# Reading a Nanobody Interface, One Mutation at a Time

The target is a transcobalamin-like C-terminal domain-containing protein from Bacilli, and the binder is a nanobody.

Target sequence: MKKWLFLMSASATLVACGTEATETAESINQANDLIEVTINVAVDGETIEDGSITSNVEEDAVLFDVMEASFDVEDEDGFITAINGYEQDEDANKYWLFDLNGEMAPVGAQDLELSDGDVVDFNLEELE

Starting nanobody: EVQLVESGGGLVQAGGSLRLSCVASGIELNKYLMAWYRQPPGNERDWVATITEDETKYADSVKGRFTVSRDNAKNTLYLQMNSLEPEDTATYYCWDEIRNIWGQGTLVTVSS

A model of the two together, with the target as the first chain:
């Protein structure tokens, strides 16, 4: 009986299972190094195309950096002025506002450190 | 012309107090999100305090010593600074966080 048949069968099976399991385990190693955050982007209360993401980021990641990595962001020295081509409009009194876990955030996106399970909601809306 | 103008800075001995004012002109003071930041000499700008419609929040370094408030009738934001320390020496700025409007700053120097 040819010896390589036993080796090929065992190797192929182990490689396929090991590779898939290893990549999955490594990409979901969140308990030690990564946190999960959810970001939703809306205009006038309606979520935009590609506007909702769940991202795995480093512990204490800064919101502004996550936004730059996740969306097409324009800013003025860390102040967000456009997201995915939707620009604020000063003449219409429309600005990007964001909430952290359902409450208005006390600091700008450049100063906000994120925690595991945080939900951030951006909305381009007219101020009253 | 829209602007925020800070005043009330100066030289004060450690343990002293100052009250800073930030007057909005050309616009009404933002009733939702106004903040104070400071920039120590040669350093980055640091968050100090924020006032929302119903709440105030403070950086740990100033909690219990500084109080942010506003008087919408006077179109003015305030920062009351008590028990000042040399580490509080900085240029203090008010910020309309929603409209991204900064004041010009007022210098506070705390001597030991």
């Amino acid at each position: 009986m040819k010896k390589w048949l036993f080796l090929m069968s065992a190797s192929a099976t182990l490689v396929a299972c090991g590779t898939e399991a290893t990549e999955t385990a490594e990409s979901i190693n969140q308990a030690n190094d990564l946190i999960e955050v959810t970001i939703n982007v809306a205009v006038d209360g309606e979520t935009i195309e590609d506007g909702s993401i769940t991202s795995n980021v480093e512990e204490d990641a800064v919101l502004f950096d996550v936004m730059e990595a996740s969306f097409d962001v324009e800013d003025e020295d860390g102040f967000i002025t456009a997201i995915n081509g939707y620009e604020q409009d000063e003449d219409a009194n429309k600005y990007w506002l964001f909430d952290l876990n359902g409450e208005m955030a006390p600091v700008g996106a450049q100063d906000l450190e994120l925690s595991d399970g945080d939900v951030v909601d951006f909305n381009l809306e007219e101020l009253e | 012309e829209v602007q925020l103008v800070e005043s009330g800075g100066g030289l004060v001995q450690a343990g002293g107090s100052l009250r800073l004012s930030c007057v909005a002109s050309g616009i009404e003071l933002n009733k939702y999100l106004m903040a104070w930041y400071r920039q120590p000499p040669g350093n980055e700008r640091d968050w100090v305090a924020t006032i929302t419609e119903d709440e105030t929040k403070y950086a740990d370094s100033v909690k219990g010593r500084f109080t942010v408030s506003r008087d919408n009738a006077k179109n003015t934001l305030y920062l009351q600074m008590n028990s000042l320390e040399p580490e509080d020496t900085a240029t203090y700025y008010c910020w309309d966080e929603i409209r991204n409007i900064w004041g010009q700053g007022t210098l506070v120097t705390v001597s030991s």

All structures and binding outcomes here are computer predictions; none has been measured. Residues are numbered sequentially along each chain.

## CDR1 and CDR3

What happens if K31F + R99Y puts two aromatic rings into the starting design, our first reference? In CDR1, Lys31 only grazes the target's Glu128. In CDR3, Arg99 packs against the target's Tyr95.

Result: The candidate is predicted to bind far worse, so the reference stays. The model finds no reliable placement for it, which leaves no new contacts to interpret and no way to divide the blame.

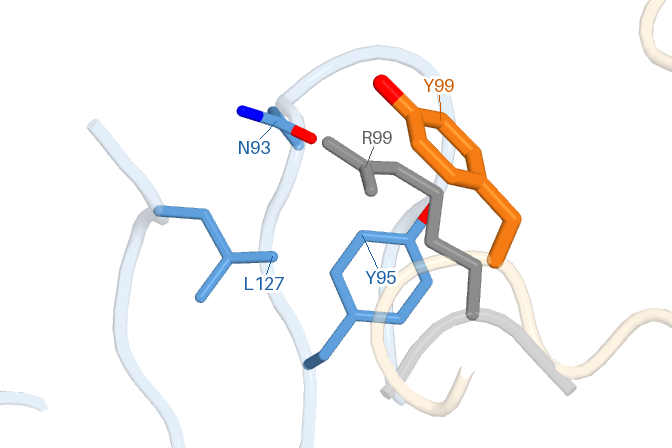
R99Y, laid onto the earlier design's pose, near target Asn93, Tyr95 and Leu127: old side chain gray, new one orange, target residues blue. The close-ups each come from a single predicted structure, whose polar contacts are dashed; the text counts only contacts that most of the models share.

Can CDR3 give up a charge? The candidate is L29F + E97M. Leu29, in CDR1, has no steady target contact. Glu97 packs on the target's Val107, and its side chain hydrogen-bonds to the backbone of Gly108.

Result: This candidate is predicted to bind better and becomes the reference. Met97 keeps the Val107 packing but loses the hydrogen bond. Probably an uncharged, apolar side chain suits Val107 better. Phe29 still touches nothing steadily, so its share is unknown.

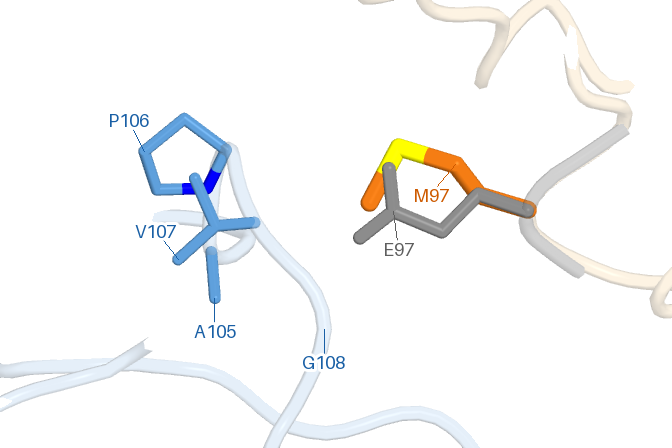
E97M beside target Ala105, Pro106, Val107 and Gly108.

Would L33Y + W95H suit the surface? Leu33, in CDR1, packs on the target's Met104, while Trp95, in CDR3, covers the target's Phe79 and Gly108.

Result: The candidate is less likely to bind, by the model, and the reference stays. Tyr33 merely brushes the target's Leu97, Asp99 and Met104, and His95 finds no steady partner. Thr50 and Lys57 gain packing on Met104, and Glu55 moves away from Glu103. The smaller, more polar His95 probably gives up apolar cover, though Tyr33 may also contribute.

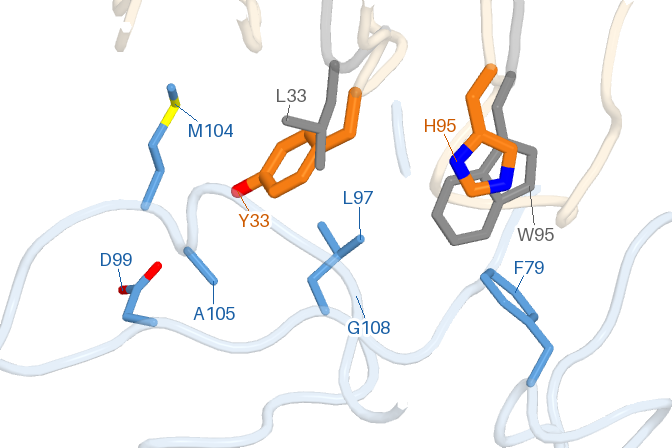
L33Y + W95H near target Phe79, Leu97, Asp99, Met104, Ala105 and Gly108.

How tolerant is the interface of modest swaps, as in L33I + K57R + N100S? Leu33 packs on the target's Met104. Lys57, in CDR2, forms a salt bridge with Glu103 and packs on Pro106. Asn100, in CDR3, rests on Phe79.

Result: It is predicted to bind far worse, and the reference stays. No dependable pose emerges. Arg57 keeps the positive charge, so lost charge is not the explanation, and the contacts offer no other.

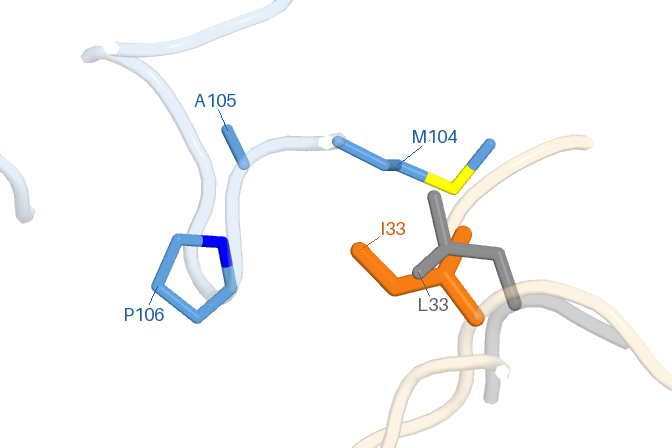
L33I beside target Met104, Ala105 and Pro106.

What if L33I comes with a different partner, as K31R + L33I? Lys31 still only skims the target's Glu128, and Leu33 still packs on Met104.

Result: The model expects better binding, and both mutations pass into the reference. Arg31 forms a salt bridge with the target's Glu125, while Ile33 has no steady contact. The new pairing of opposite charges may help, but the two mutations are not separated.

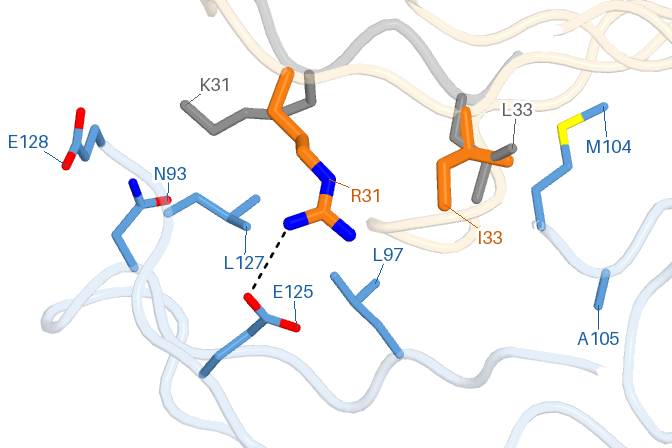
K31R + L33I near target Asn93, Leu97, Met104, Ala105, Glu125, Leu127 and Glu128.

## Thr50 and the CDR3 Tip

Thr50, in CDR2, packs on the target's Met104 and Pro106, and its side chain hydrogen-bonds to the backbone of Pro106. In CDR3, Ile98 packs on the target's Tyr95, Leu97 and Leu127, next to Arg99 on Tyr95. Can T50S + I98L + R99S preserve this?

Result: The candidate is far less likely to bind, by the model, and the reference stays. Its pose is too uncertain to read. Ser99 is much shorter than Arg99 and may cover Tyr95 poorly, but nothing here isolates it.

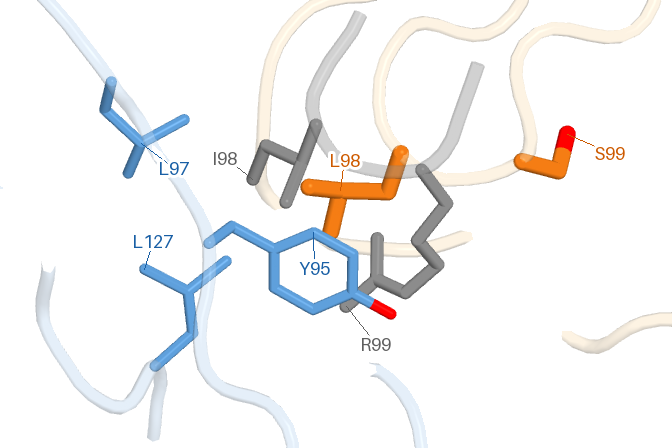
I98L + R99S near target Tyr95, Leu97 and Leu127.

Is there room for a ring at position 50? Consider F29D + T50Y. Phe29 has no steady contact, and Thr50 has the packing and hydrogen bond just described.

Result: Predicted binding is far worse; the reference stays. Tyr50 still packs on the target's Met104 and Pro106 but loses the hydrogen bond. Asp29 grazes Asn93, Leu127 and Glu128. Nearby, Tyr37 trades its hydrogen bond with Asp111 for one to the backbone of Pro106, Met97 gains packing on Pro106, and Trp47 loses both its hydrogen bond to that backbone and its packing on Val107. The bulk of Tyr50 may disturb these neighbours, though Asp29 could matter too.

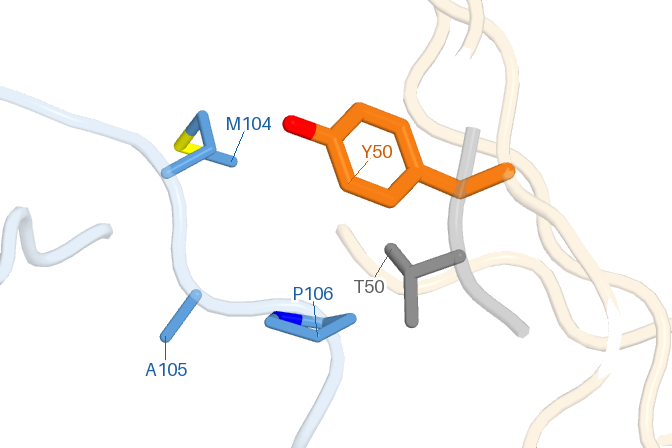
T50Y beside target Met104, Ala105 and Pro106.

What about larger aromatics at both sites, T50W + I98F? The old residues are Thr50, on the target's Met104 and Pro106, and Ile98, on Tyr95, Leu97 and Leu127.

Result: The model predicts far worse binding and gives no trustworthy pose, so the reference stays. Both new side chains are much bulkier, which may be the problem, but no contacts confirm it.

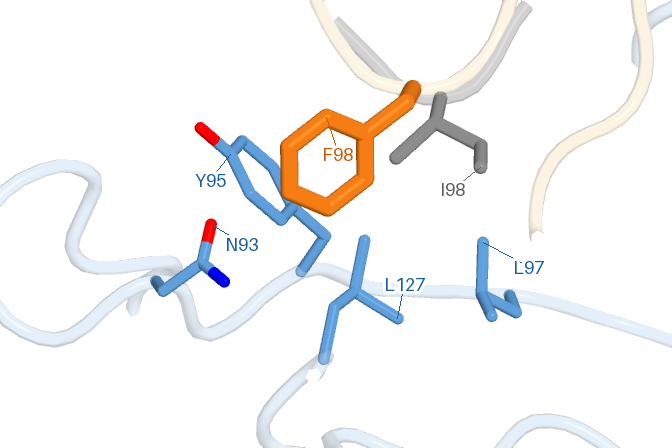
I98F, laid onto the earlier design's pose, near target Asn93, Tyr95, Leu97 and Leu127.

Could unbranched or purely apolar replacements fit instead? T50I + I98M alters the same two residues, with the same starting contacts on the target.

Result: It is predicted to bind far worse, and the reference stays. The nanobody adopts a different pose: Ile50 packs on the target's Asn93 and Leu127, and Met98 on Asp77 and Phe79. Ile cannot supply Thr50's side-chain hydrogen bond, a likely part of the loss.

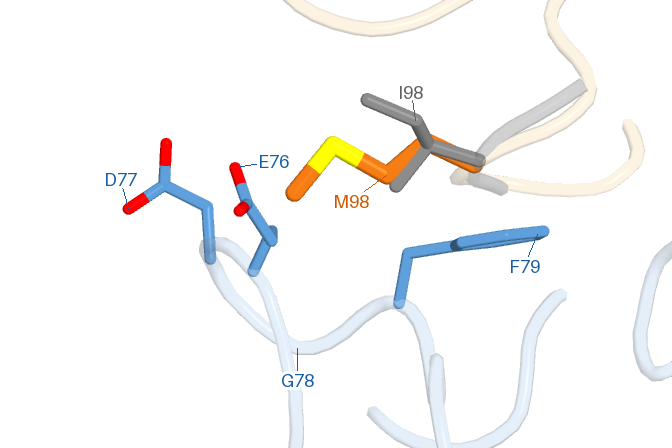
I98M, with the old binder laid onto the new pose, near target Glu76, Asp77, Gly78 and Phe79.

Does CDR3 accept R31L + M97F + I98V? Arg31 pairs with the target's Glu125, Met97 packs on Val107, and Ile98 covers Tyr95, Leu97 and Leu127.

Result: The candidate is far less likely to bind, by the model; the reference stays. Val98 keeps its old contacts, and Phe97 adds Pro106 to Val107. Tyr32 gains Leu127, but Leu31 has no steady contact and Tyr37 loses its hydrogen bond to Asp111. Lost polar and charged links may outweigh the added packing.

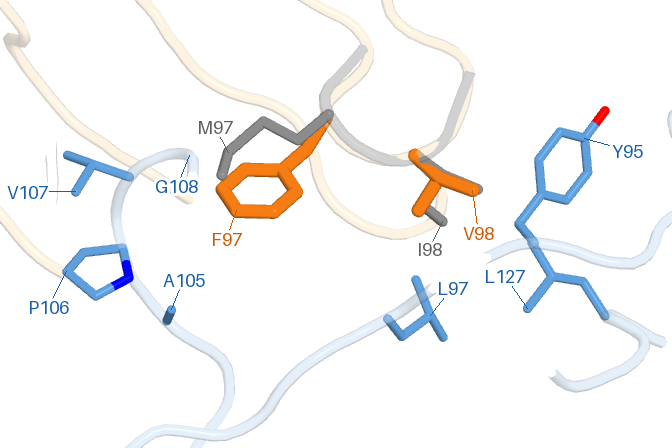
I98V + M97F near target Tyr95, Leu97, Ala105, Pro106, Val107, Gly108 and Leu127.

Would reversing a charge help in I33L + E55K + I98V? Ile33 has no steady contact. Glu55, in CDR2, lies near the target's Glu103, a like charge, yet its side chain hydrogen-bonds to the backbone of Met104 and packs there. Ile98 covers Tyr95, Leu97 and Leu127.

Result: The candidate is predicted to bind worse, and the reference stays. Lys55 does form a salt bridge with Glu103, Leu33 packs on Met104, and Tyr32 gains Leu127. However, Val98 loses Leu97, Arg31 loses Glu125, and Lys57 loses its hydrogen bond to the backbone of Met104. The new charge pair apparently does not repay those losses.

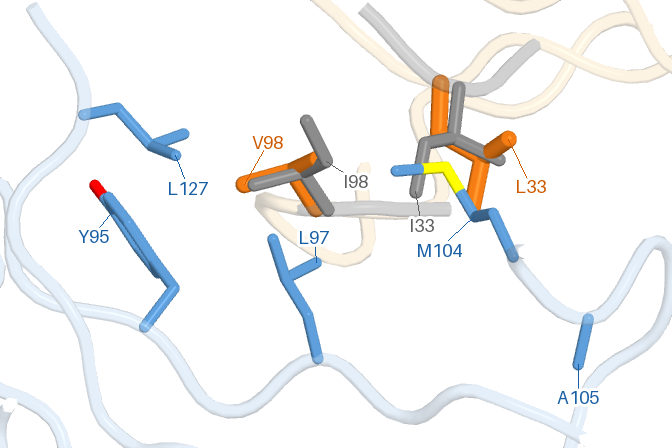
I98V + I33L near target Tyr95, Leu97, Met104, Ala105 and Leu127.

Can smaller side chains serve in T50A + W95Y? Thr50 packs on the target's Met104 and Pro106 and hydrogen-bonds to the latter's backbone; Trp95 covers Phe79 and Gly108.

Result: Binding is predicted to be far worse, so the reference stays. Ala50 keeps only the Pro106 packing, and Tyr95 just skims Phe79. Ile33 and Met97 gain Pro106, while Thr52 loses Met104 and Lys57 its hydrogen bond to that residue's backbone. Ala lacks the hydroxyl needed for Thr50's hydrogen bond, a plausible cause alongside the reduced Trp95 cover.

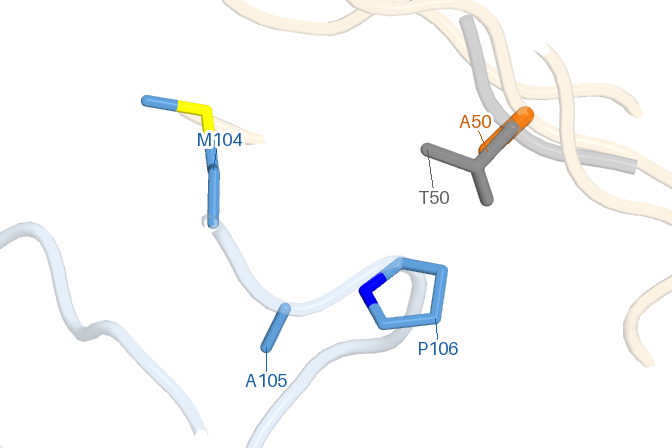
T50A beside target Met104, Ala105 and Pro106.

What if Tyr50 returns in T50Y + K57I + I98P? Besides the Thr50 and Ile98 contacts, this affects Lys57, which pairs with the target's Glu103, hydrogen-bonds to the backbone of Met104, and packs on Met104 and Pro106.

Result: The model predicts far worse binding; the reference stays. The pose shifts. Tyr50 packs on Val107, Gly108 and Asp111, with hydrogen bonds to Asp111 and the backbone of Gly108. Ile57 keeps only Pro106, and Pro98 only Leu97 and Leu127. Tyr32 gains Leu127 and the backbone of Glu128; Trp47 moves from Pro106 to Asp111; Arg31 loses Glu125. Uncharged Ile57 cannot pair with Glu103, one likely cost among several.

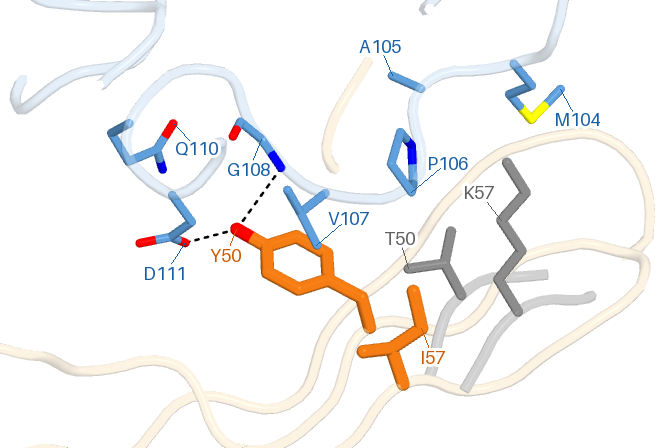
T50Y + K57I near target Met104, Ala105, Pro106, Val107, Gly108, Gln110 and Asp111.

## CDR2 and Its Neighbours

Can a positive charge work from CDR2 instead of CDR1? In N30D + R31I + T52R, Asn30 has no steady contact, Arg31 pairs with the target's Glu125, and Thr52 packs on Met104.

Result: Predicted binding is about the same, so the reference stays. Arg52 forms a salt bridge with the target's Asp99 and still packs on Met104, while Ile31 and Asp30 lack steady contacts. Gaining one charge pair may offset losing another.

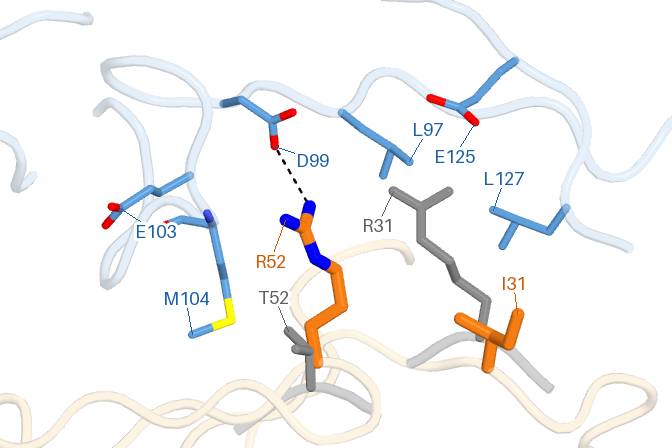
T52R + R31I near target Leu97, Asp99, Glu103, Met104, Glu125 and Leu127.

Could a Trp in CDR2 stand in for the one in CDR3? T56W + W95N tests a site where Thr56 barely meets the target's Met104, and removes Trp95 from Phe79 and Gly108.

Result: The candidate is predicted to bind far worse, and the reference stays. The pose shifts, and neither new residue holds a steady contact. Small, polar Asn95 probably cannot replace Trp95's aromatic surface, though Trp56 is not cleared.

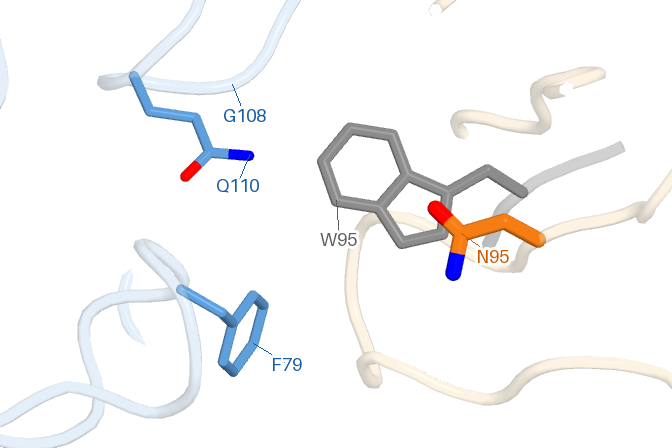
W95N beside target Phe79, Gly108 and Gln110.

Does keeping the charge at position 99 suffice in T50I + R99K? Thr50 has its packing and hydrogen bond at the target's Pro106, and Arg99 lies on Tyr95.

Result: It is far less likely to bind, by the model, which settles on no clear pose; the reference stays. Lys99 remains positive, so lost charge there is not the reason. Ile50's inability to hydrogen-bond through its side chain may contribute.

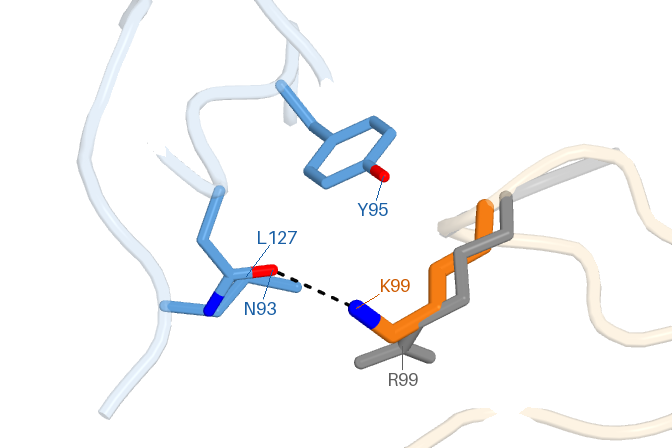
R99K near target Asn93, Tyr95 and Leu127.

Can apolar packing replace polar links in R31I + E55F + R99I? Arg31 pairs with the target's Glu125, Glu55 holds Met104 by packing and a backbone-directed hydrogen bond, and Arg99 packs on Tyr95.

Result: The candidate is predicted to bind far worse, and the reference stays. Phe55 still packs on Met104 and Ile99 on Tyr95, but Ile31 has no steady contact and Lys57 loses its hydrogen bond to the backbone of Met104. Packing alone seems not to compensate for the missing polar links.

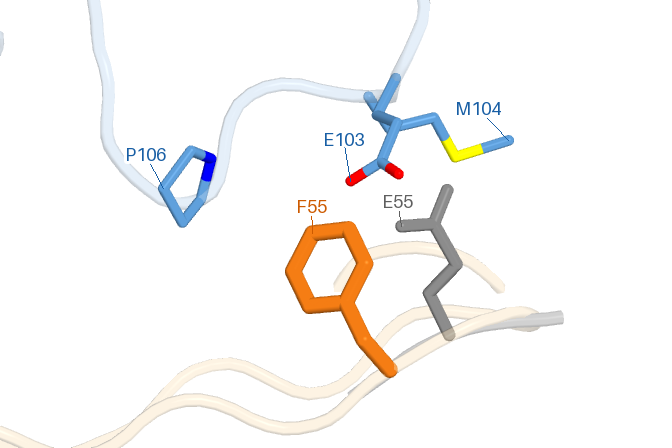
E55F beside target Glu103, Met104 and Pro106.

What does E55G + M97Y do? Glu55 holds the target's Met104 as before, and Met97 packs on Val107.

Result: Far worse binding is predicted; the reference stays. Gly55 makes no steady contact, while Tyr97 packs on Pro106 and Val107. Trp47 loses its hydrogen bond to the backbone of Pro106. With no side chain, Gly55 cannot replace Glu55's hold, a likely factor.

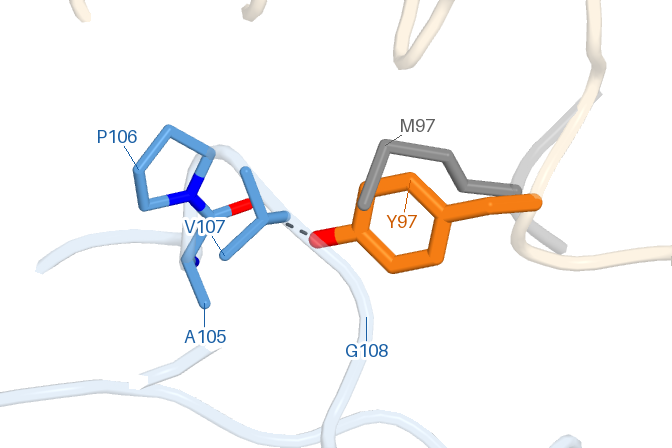
M97Y beside target Ala105, Pro106, Val107 and Gly108.

How does I33Y + T52R + I98L fare? Ile33 has no steady contact, Thr52 packs on the target's Met104, and Ile98 covers Tyr95, Leu97 and Leu127.

Result: The candidate is predicted to bind better and becomes the reference. Tyr33 packs on Leu97 and its side chain hydrogen-bonds to the backbone of Ala105. Arg52 pairs with Asp99 and packs on Met104. Leu98 keeps Tyr95 and Leu127 but not Leu97, and Arg31 loses Glu125. Tyr33's mix of aromatic and polar character probably helps, but the mutations arrive together.

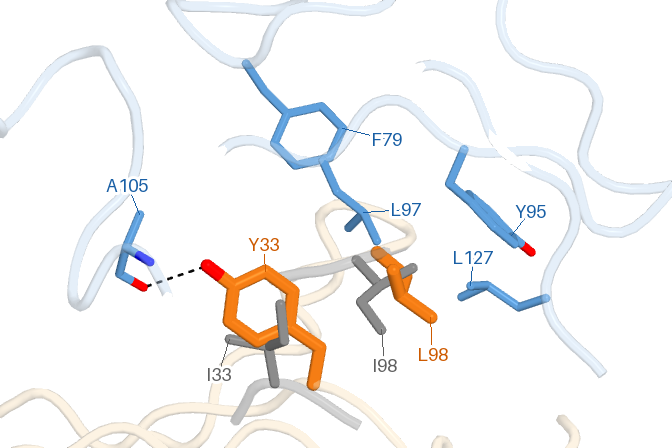
I98L + I33Y near target Phe79, Tyr95, Leu97, Ala105 and Leu127.

## The Whole Interface

That last reference is the overall best, predicted to bind far better than the start. It carries L29F + K31R + L33Y + T52R + E97M + I98L.

Best design: EVQLVESGGGLVQAGGSLRLSCVASGIEFNRYYMAWYRQPPGNERDWVATIREDETKYADSVKGRFTVSRDNAKNTLYLQMNSLEPEDTATYYCWDMLRNIWGQGTLVTVSS

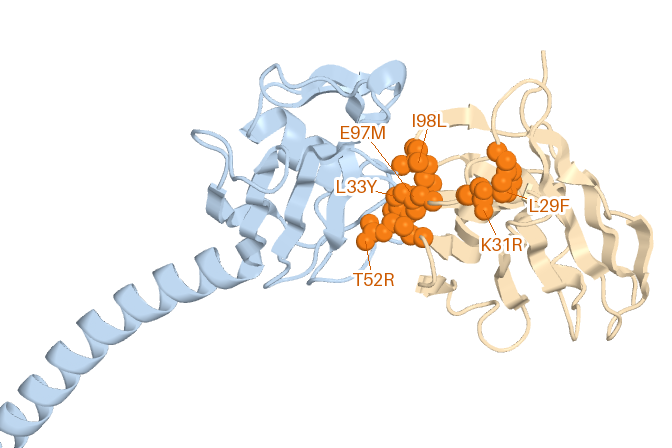
The whole complex, target pale blue and binder pale orange, with side chains that differ from the start as orange spheres.

## What This Target Wants from a Binder

The predictions favor Thr at position 50, small enough to fit and able to hydrogen-bond to the target's Pro106 backbone. Ser, Ala, Ile, Tyr and Trp all fare far worse there, though always alongside other mutations.

In CDR3, they favor keeping Trp95 over the target's Phe79 and Gly108, and Arg99 on Tyr95; every replacement tried comes in a losing combination. Met suits position 97, against Val107, while Phe and Tyr appear in much weaker candidates. Position 98 wants an apolar side chain: Ile and Leu both occur in good designs, whereas Val, Met, Phe and Pro do not.

In CDR2, keep Lys57 near Glu103 and Glu55 on Met104, despite Glu55's like charge. Arg52 can add a salt bridge with Asp99, but its separate benefit is unproven. In CDR1, Tyr33 looks useful in the final setting, though it fails beside His95. Arg31 is less certain, since its salt bridge is absent from the best design.

Avoid swapping polar anchors for bulk or grease, and test promising mutations singly.